# Design review: a minibinder against an Algoriphagus HsdR N-terminal domain protein

The target was the type I restriction enzyme HsdR N-terminal domain-containing protein from Algoriphagus.

Target sequence: MTPEEWVRQHWINFLINHHDFPRGLFSLEKGMKYNQLQKRTDLVVFGRDSKPYLLVECKAPAIKIDENTLSQAMVYNTKLNCPNLILSNGLVHVYLEYSIDGGRFVQRKKPPKTP

Starting 68-residue minibinder: QNKMDVEDLEGFAKAGLDLLKERKEVLKNKEPRKIAKLKYKNWKKRAKKYGSKKLEKIVKEYEKVLKQ

The two are predicted to dock like this:
């Protein structure tokens, strides 16, 4: 298991067991296909409307979470249009939510709530 | 610096502990063990900083798993 995959598994466990995310939103057919086809350690969680809801960009702990990480996640999100982003190396976490009023992602203090 | 609040950190650390208990065979490998020690040190420091008894308890259990 790679360090990035460990970070991904950690977020899955946290979101399901400690943040009230339903397991079904990770195992929807679309979500499973996205997560399997990616070969990256990105995690996509779908909303109850079957649209992408949260993208977690998972990095190894040795990788800094910086503007390069953000740019990479933003490019990726042009395909998904998730309203919520998390950038994480398992030690440092950045939470971003799309602000309709501001027309851009804004940093938040907390992970997104369950959809 | 981007920090979890104490309640989310308690949940995140508990999730990390549970994952480590479930997959403890990974600790036989050098790199995963090193990363687990880094998480332990980070969470121990934060437990002291926040004065969180819940996080302290989680960190103690995490340490026990690391010593296996």
């Amino acid at each position: 298991m790679t360090p990035e995959e460990w970070v991904r598994q950690h977020w899955i466990n946290f979101l399901i067991n400690h943040h009230d995310f339903p397991r079904g939103l990770f195992s929807l057919e679309k979500g499973m296909k996205y997560n399997q086809l990616q070969k990256r350690t990105d995690l996509v969680v779908f909303g109850r409307d079957s649209k992408p809801y949260l993208l977690v960009e998972c990095k190894a702990p040795a990788i800094k979470i910086d503007e390069n990480t953000l740019s990479q996640a933003m490019v990726y999100n042009t395909k998904l249009n998730c309203p919520n982003l998390i950038l994480s190396n398992g030690l440092v976490h950045v939470y971003l939510e799309y602000s309709i009023d501001g027309g851009r992602f804004v940093q938040r203090k907390k992970p997104p709530k369950t959809p | 610096q981007n920090k979890m609040d104490v309640e989310d950190l308690e949940g995140f650390a508990k999730a990390g502990l549970d994952l480590l208990k479930e997959r403890k065979e990974v600790l036989k490998n050098k790199e995963p063990r090193k990363i687990a020690k880094l998480k332990y040190k980070n969470w121990k420091k934060r437990a002291k900083k926040y004065g969180s008894k819940k996080l302290e308890k989680i960190v103690k259990e995490y340490e026990k798993v690391l010593k296996q």

All structures and binding outcomes described here were computed, and none was measured.

## 1. M4W/A15H

With M4W/A15H, predicted affinity fell below that of the starting design. Binder Met4 had rested against target Trp11, His93 and Tyr95, whereas tryptophan in that loop found no lasting partner. In helix 1, binder His15 hydrogen-bonded to target Asn13 and reached Asn17 and His18, for no net benefit. The starting design remained the running best.

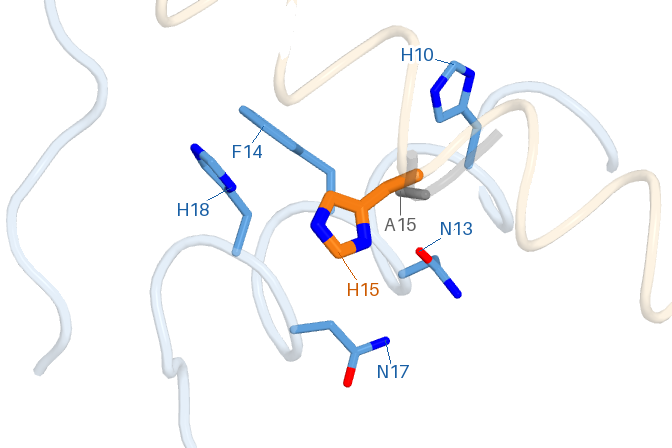
A15H near target Asn13, Phe14, Asn17 and His18, with the old side chain gray, the new one orange and target residues blue. Throughout, dashed lines are the polar contacts of just the one model drawn; the discussion ignores those that don't recur across predictions.

## 2. L19Y/L20M

L19Y/L20M in helix 1 was predicted to strongly disfavor binding. Binder Leu19 had lain against target Trp6, Gln9 and His10, with binder Leu20 also on that tryptophan. The candidate could not be placed reliably on the target. Tyrosine may have been too large, but the edits were not tested apart.

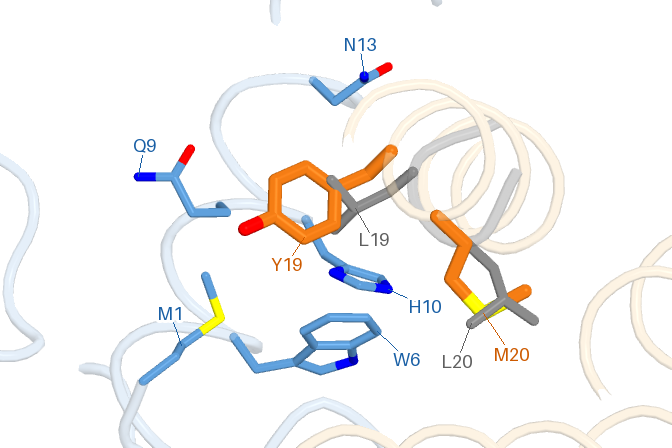
L19Y/L20M beside target Trp6, Gln9 and His10.

## 3. L20V/V26F/K39W

Carrying L20V/V26F/K39W, the modelled complex appeared far less stable than the running best. Binder Val20 and Phe26 still met target Trp6. In helix 3, binder Lys39 had only grazed the target, while tryptophan covered its Trp6, Val7, His10, Gly90 and Leu91. Binder Gly16 lost its backbone hydrogen bond to target His10, so the added bulk may have nudged helix 1 aside.

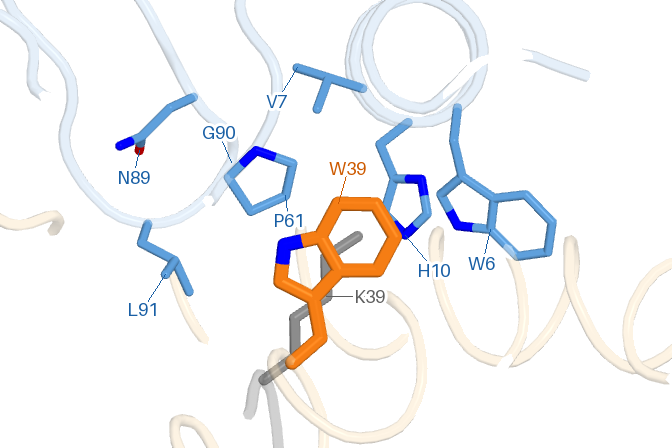
K39W among target Trp6, Val7, His10, Gly90 and Leu91.

## 4. G16L/L20Q

If G16L/L20Q were made, the prediction was that binding would be severely compromised. No dependable binding mode emerged. Binder Gly16 had brought the backbone of helix 1 close to target His10, probably leaving no room for leucine. Binder Gln20 also put a polar amide where leucine had touched target Trp6.

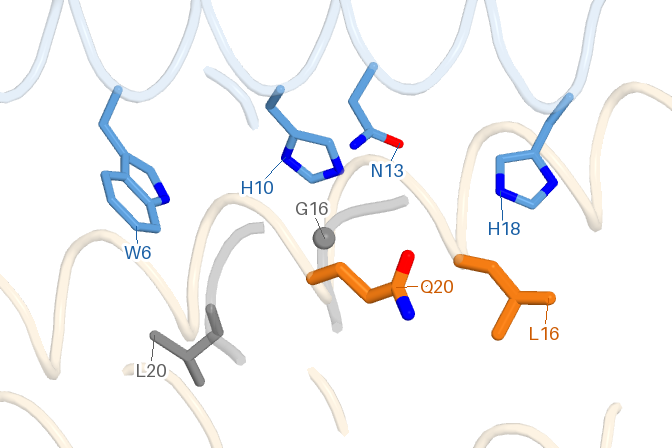
G16L/L20Q laid onto the earlier design's pose, near target Trp6, His10 and Asn13.

## 5. M4V/D5Q/F12Y/A15Q

The M4V/D5Q/F12Y/A15Q candidate's predicted binding fell far short of the running best, and its position on the target was uncertain. Binder Phe12, in helix 1, had nestled among target His10, Trp11, Phe14 and His93, where an added hydroxyl might fit poorly. D5Q removed the charge that paired with target Lys110. No single edit could be blamed.

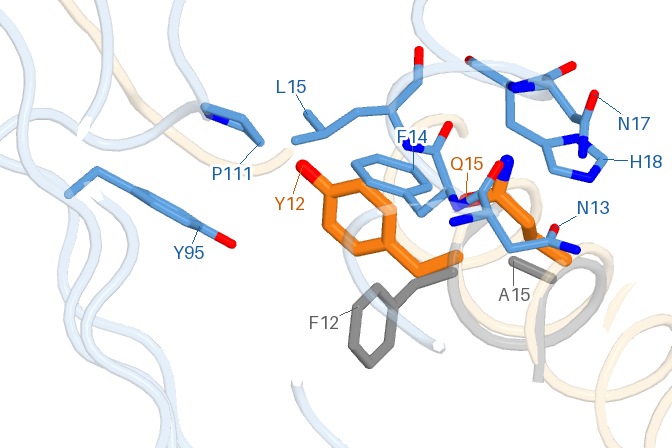
F12Y/A15Q laid onto the earlier design's pose, near target Asn13, Phe14, His18 and Tyr95.

## 6. G11A/K14A

When the binder carried G11A/K14A, its computed affinity fell. In helix 1, binder Ala11 gained contact with target Phe14, but Ala14 scarcely reached target His18, against which the long lysine had lain. Binder Met4 also slipped off target Trp11 and His93. The new methyl contact apparently did not cover these losses.

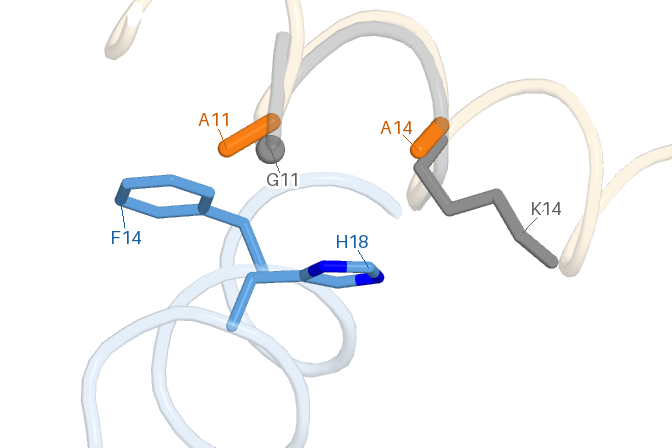
G11A/K14A beside target Phe14 and His18.

## 7. N2Q/F12D/L19I

N2Q/F12D/L19I within the binding region heavily disfavored predicted binding, leaving no trustworthy arrangement of the chains. F12D was a plausible cause, since burying a carboxylate among aromatic rings is costly. The other edits also altered contacting residues: binder Asn2 had hydrogen-bonded to target Gln107, and binder Leu19 had covered target Trp6.

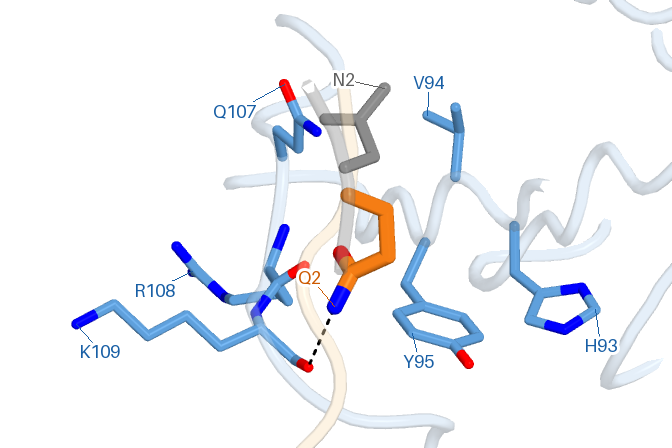
N2Q near target His93, Tyr95 and Gln107.

## 8. F12Y/I35S

With F12Y/I35S, the computed complex looked much less stable than the running best, and its geometry was unresolved. Tyrosine again added a hydroxyl to a ring that had occupied the target's aromatic pocket. Serine removed the helix 3 hydrocarbon that had met target Pro61. Either increase in polarity could have been responsible.

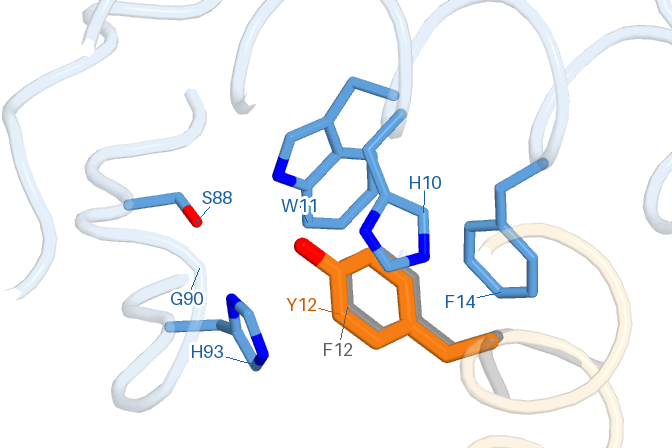
F12Y among target His10, Trp11, Phe14 and His93.

## 9. A15Q/L19S/R23L

Were A15Q/L19S/R23L made, binding would be expected to suffer badly. The candidate had no well-defined placement. Binder Ala15 had sat against target Asn13 and Phe14, perhaps too closely to admit glutamine. Serine removed most of binder Leu19's nonpolar surface, and R23L changed a loop residue that had leaned on target Trp6.

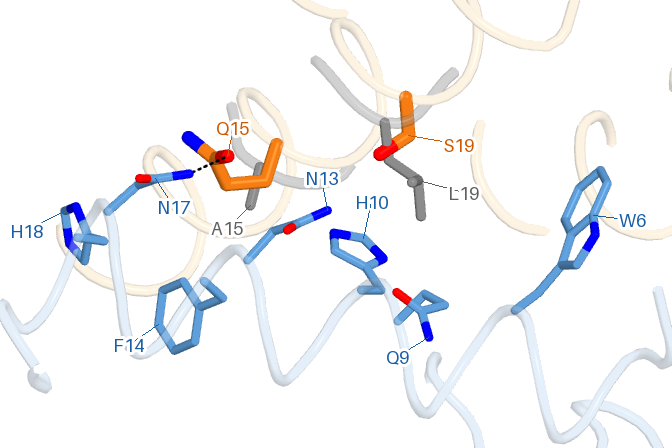
A15Q/L19S along target Trp6, Gln9, His10, Asn13 and Phe14.

## 10. M4H/G11L/R23M/K39E

The M4H/G11L/R23M/K39E candidate's predicted binding roughly paralleled the running best. Binder Leu11 covered target Phe14 and His18, and binder Glu39 hydrogen-bonded to target Trp6. However, binder His4 moved to target Lys110, binder Met23 moved to target Met1, and binder Asp5 lost its salt bridge. Gains and losses seemingly cancelled, and the starting design stayed.

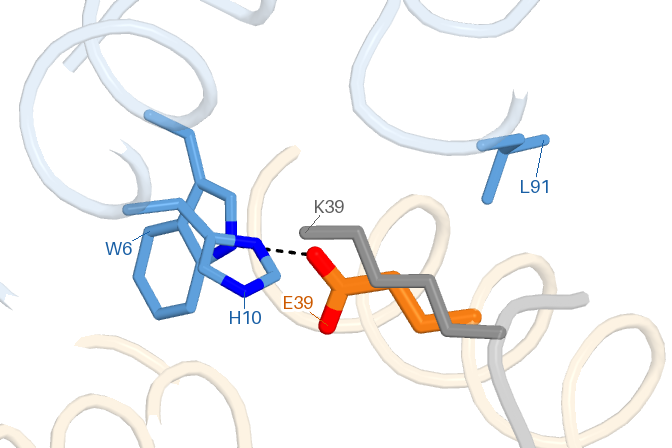
K39E near target Trp6, His10 and Leu91.

## 11. N2H/F12H/R23A

With N2H/F12H/R23A, the binder's predicted affinity dropped steeply, and no reliable complex was found. Histidine kept a ring at binder position 12, but a smaller, more polar one, suggesting that aromaticity alone was insufficient. Replacing binder Asn2 and Arg23, the partners of target Gln107 and Trp6, may have contributed.

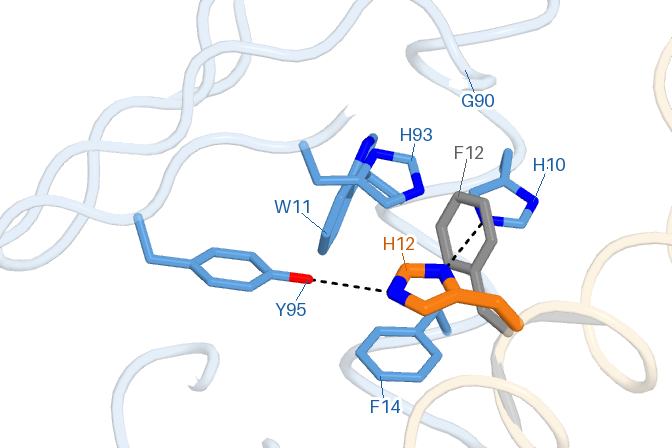
F12H among target His10, Trp11, Phe14 and His93.

## 12. G11D/A36Q/N42H

G11D/A36Q/N42H was predicted to favor binding. Previously idle positions in helix 3 joined the interface: binder Gln36 lay against target Trp6, and binder His42 met target Leu91 and hydrogen-bonded to its backbone. Binder Asp11 reached target Phe14 and His18, which glycine had only brushed. The broader footprint probably explained the gain, and all three edits entered the running best.

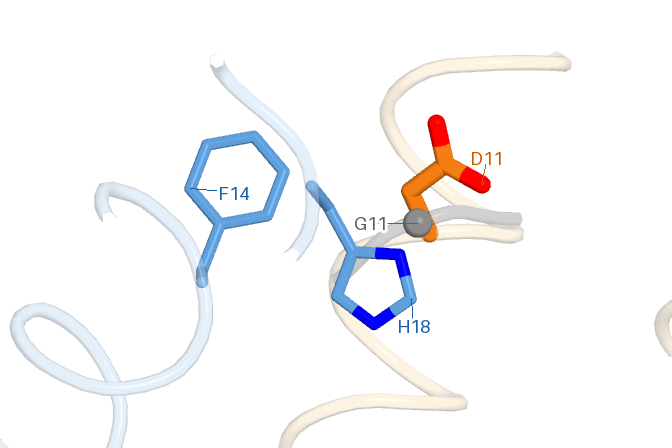
G11D beside target Phe14 and His18.

## 13. L19Y/K39R

Carrying L19Y/K39R, the modelled complex appeared far less stable than the new running best. Unlike leucine, binder Tyr19 reached target Met1 and lost target His10, which hydrogen-bonded to binder Arg39. Arginine gave up lysine's contact with target Leu91, and binder Ile35 left target Pro61. As in candidate 2, tyrosine may have fitted poorly, though it was never tested alone.

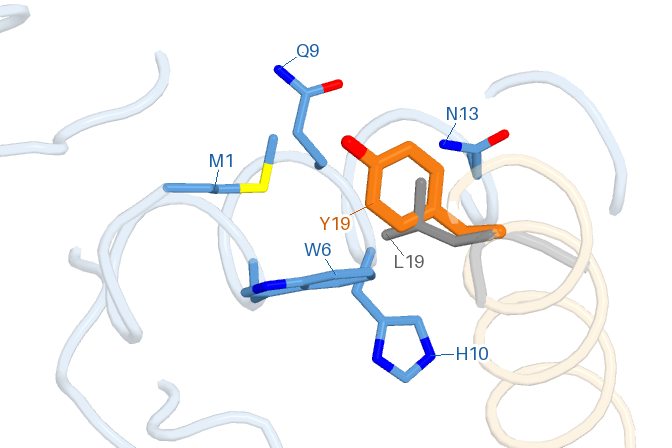
L19Y near target Met1, Trp6, Gln9 and His10.

## 14. P32L/I35V

If P32L/I35V were made, binding would be expected to improve. Binder Pro32 had made no lasting contact, whereas leucine met target Met1 and Pro3. The smaller binder Val35 kept isoleucine's contacts with target Pro3 and Pro61, and binder Glu31 now also touched that Pro3. Nonpolar side chains in helix 3 seemed to suit this methionine and proline surface. Both edits were carried forward.

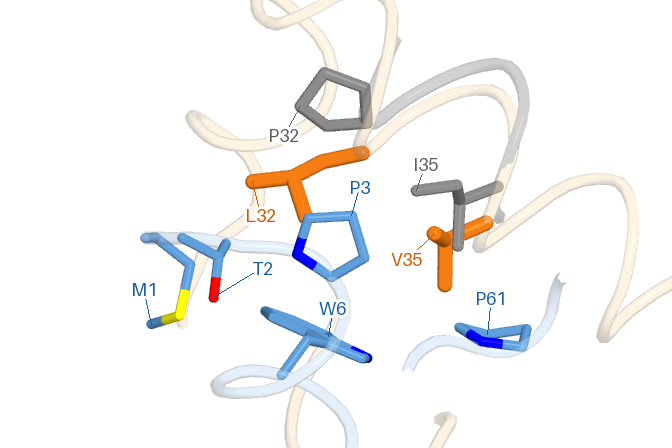
P32L/I35V near target Met1, Pro3 and Pro61.

## 15. M4F/G16S/E22F/Q36A

The M4F/G16S/E22F/Q36A candidate greatly underperformed the running best in computed binding. Binder Phe4 touched target Lys110 as methionine had, and binder Phe22 found no partner. Binder Ser16 lay against target His10 without glycine's backbone hydrogen bond, while binder Ala36 no longer reached target Trp6. Crowding from G16S and lost packing from Q36A were both plausible causes.

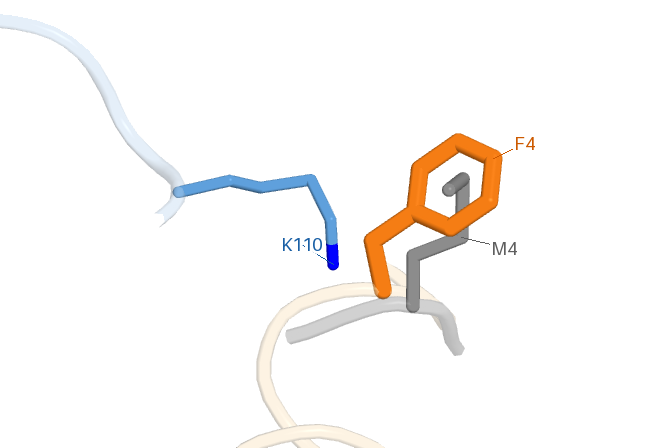
M4F beside target Lys110.

## 16. F12L/E31Y

When the binder carried F12L/E31Y, its predicted affinity fell sharply. Binder Leu12 kept the backbone hydrogen bond to target His10 and still met Trp11 and Phe14, but lost the ring's packing against target His10, Gly90 and His93. Binder Tyr31 only skimmed target Pro3. Leucine, although hydrophobic, probably underfilled the pocket.

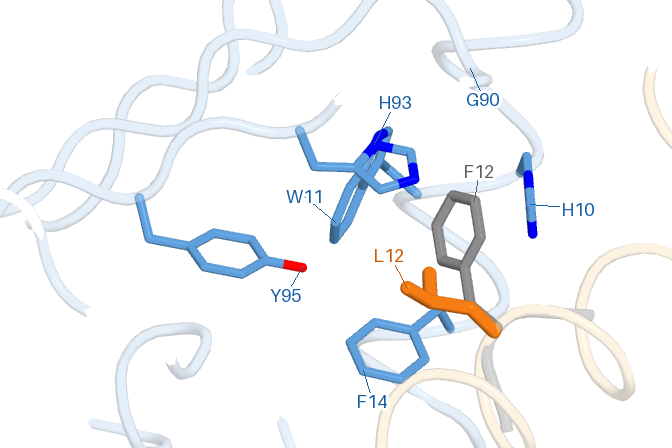
F12L among target His10, Trp11, Phe14, Gly90 and His93.

## 17. L19I/R23N/E31V

L19I/R23N/E31V at the interface was computed to disfavor binding. Binder Ile19 kept target Trp6 and His10 while exchanging Gln9 for Asn13. Binder Asn23 and Val31 retained target Trp6 and Pro3, respectively. Such small contact changes did not explain the decline.

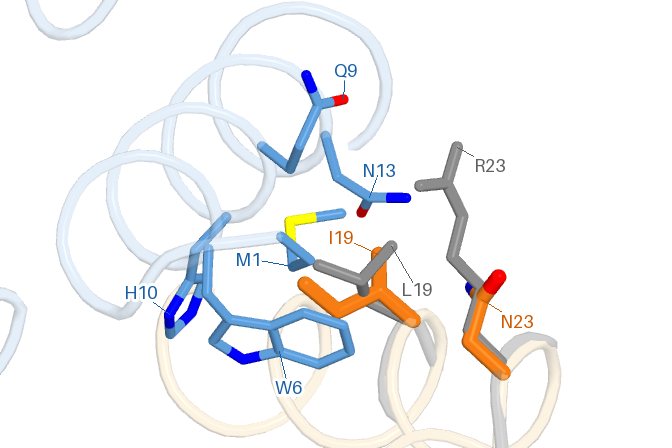
L19I/R23N near target Trp6, Gln9, His10 and Asn13.

## 18. L19I/E31L/K39E

With L19I/E31L/K39E, the predicted complex appeared much less stable than the running best. Binder Ile19 and Leu31 kept the earlier contacts. Binder Glu39 hydrogen-bonded to target Trp6, where lysine had bonded to target His10, and binder Phe12 and Gly16 lost their backbone bonds to that histidine. Helix 1 may have shifted, but K39E had been tolerated in candidate 10 and could not be blamed alone.

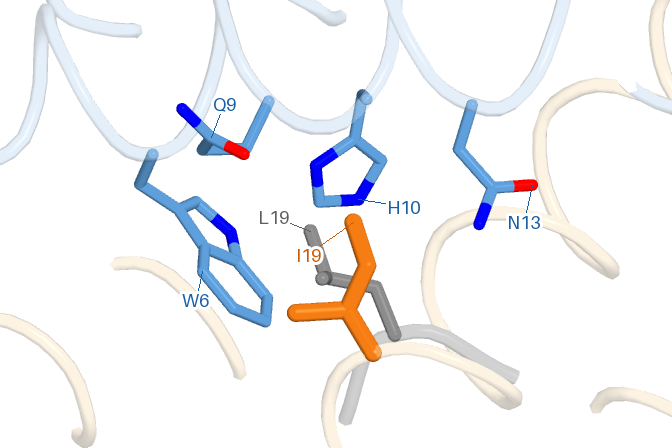
L19I beside target Trp6, Gln9, His10 and Asn13.

## 19. K3Y/K39L/Y62V/E63K

Were K3Y/K39L/Y62V/E63K made, the prediction was that binding would improve. Binder Tyr3 gave the N-terminal loop a contact with target Val92, and binder Asn2 paired backbone to backbone with target His93. Binder Leu39 replaced lysine's hydrogen bond with packing against target His10 and Gly90. Binder Val62 and Lys63, in helix 4, stayed outside the interface.

The added packing may have outweighed the loss of the backbone bonds from binder Phe12 and Gly16 to target His10, which were evidently dispensable here. All four edits were kept, though their separate effects were unknown.

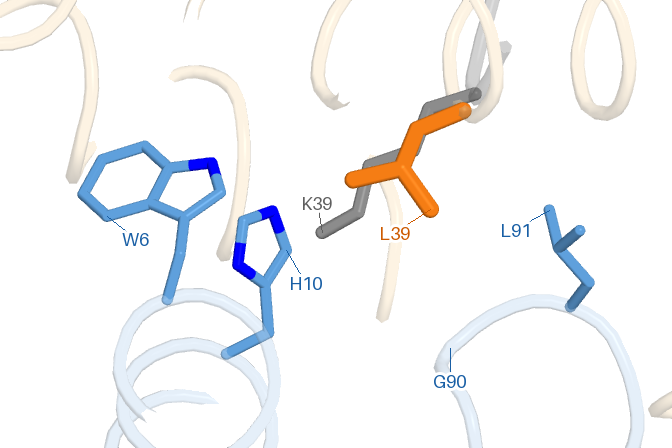
K39L near target Trp6, His10, Gly90 and Leu91.

## The overall best design

Candidate 19 was the best overall, with predicted binding far better than that of the starting design and a confidently modelled interface. It combined G11D/A36Q/N42H, P32L/I35V and K3Y/K39L/Y62V/E63K.

Final sequence: QNYMDVEDLEDFAKAGLDLLKERKEVLKNKELRKVQKLLYKHWKKRAKKYGSKKLEKIVKEVKKVLKQ

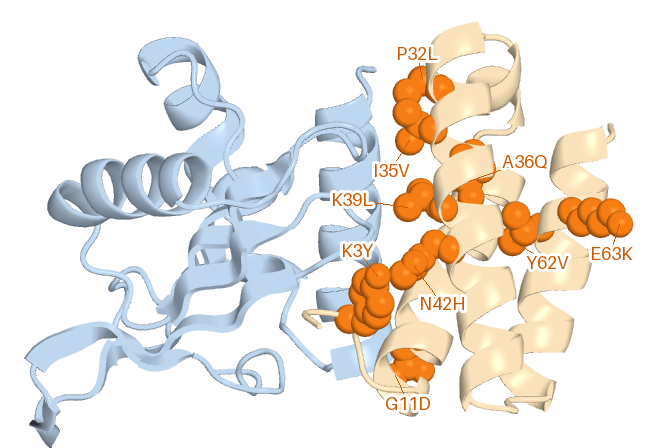
The whole final complex, with the target pale blue, the binder pale orange and side chains that differ from the start as orange spheres.

## What the predictions favored

The predictions favored a conserved core in helix 1. Binder Phe12 filled the pocket formed by target His10, Trp11, Phe14 and Gly90, binder Leu19 and Leu20 covered target Trp6, and small binder Ala15 and Gly16 probably allowed a close approach. Binder position 11 accepted larger side chains, leucine or aspartate, against target Phe14 and His18.

Gains came with new contacts around that core. In helix 3, the favored binder had aliphatic Leu32 and Val35 at target Pro3, aliphatic Leu39 at target His10 and Gly90, and hydrogen-bonding Gln36 and His42 at target Trp6 and the Leu91 backbone. Near its N-terminus, Asn2, Tyr3 and Met4 lay along target Val92 and His93, while binder Asp5 and Asp8 supplied negative charge for target Lys110.

Because edits always came in groups, these preferences remained inferences. On the binder, the predictions argued against replacing Phe12, Leu19 or Leu20, even conservatively, against enlarging Ala15 or Gly16, and against tryptophan or arginine at position 39.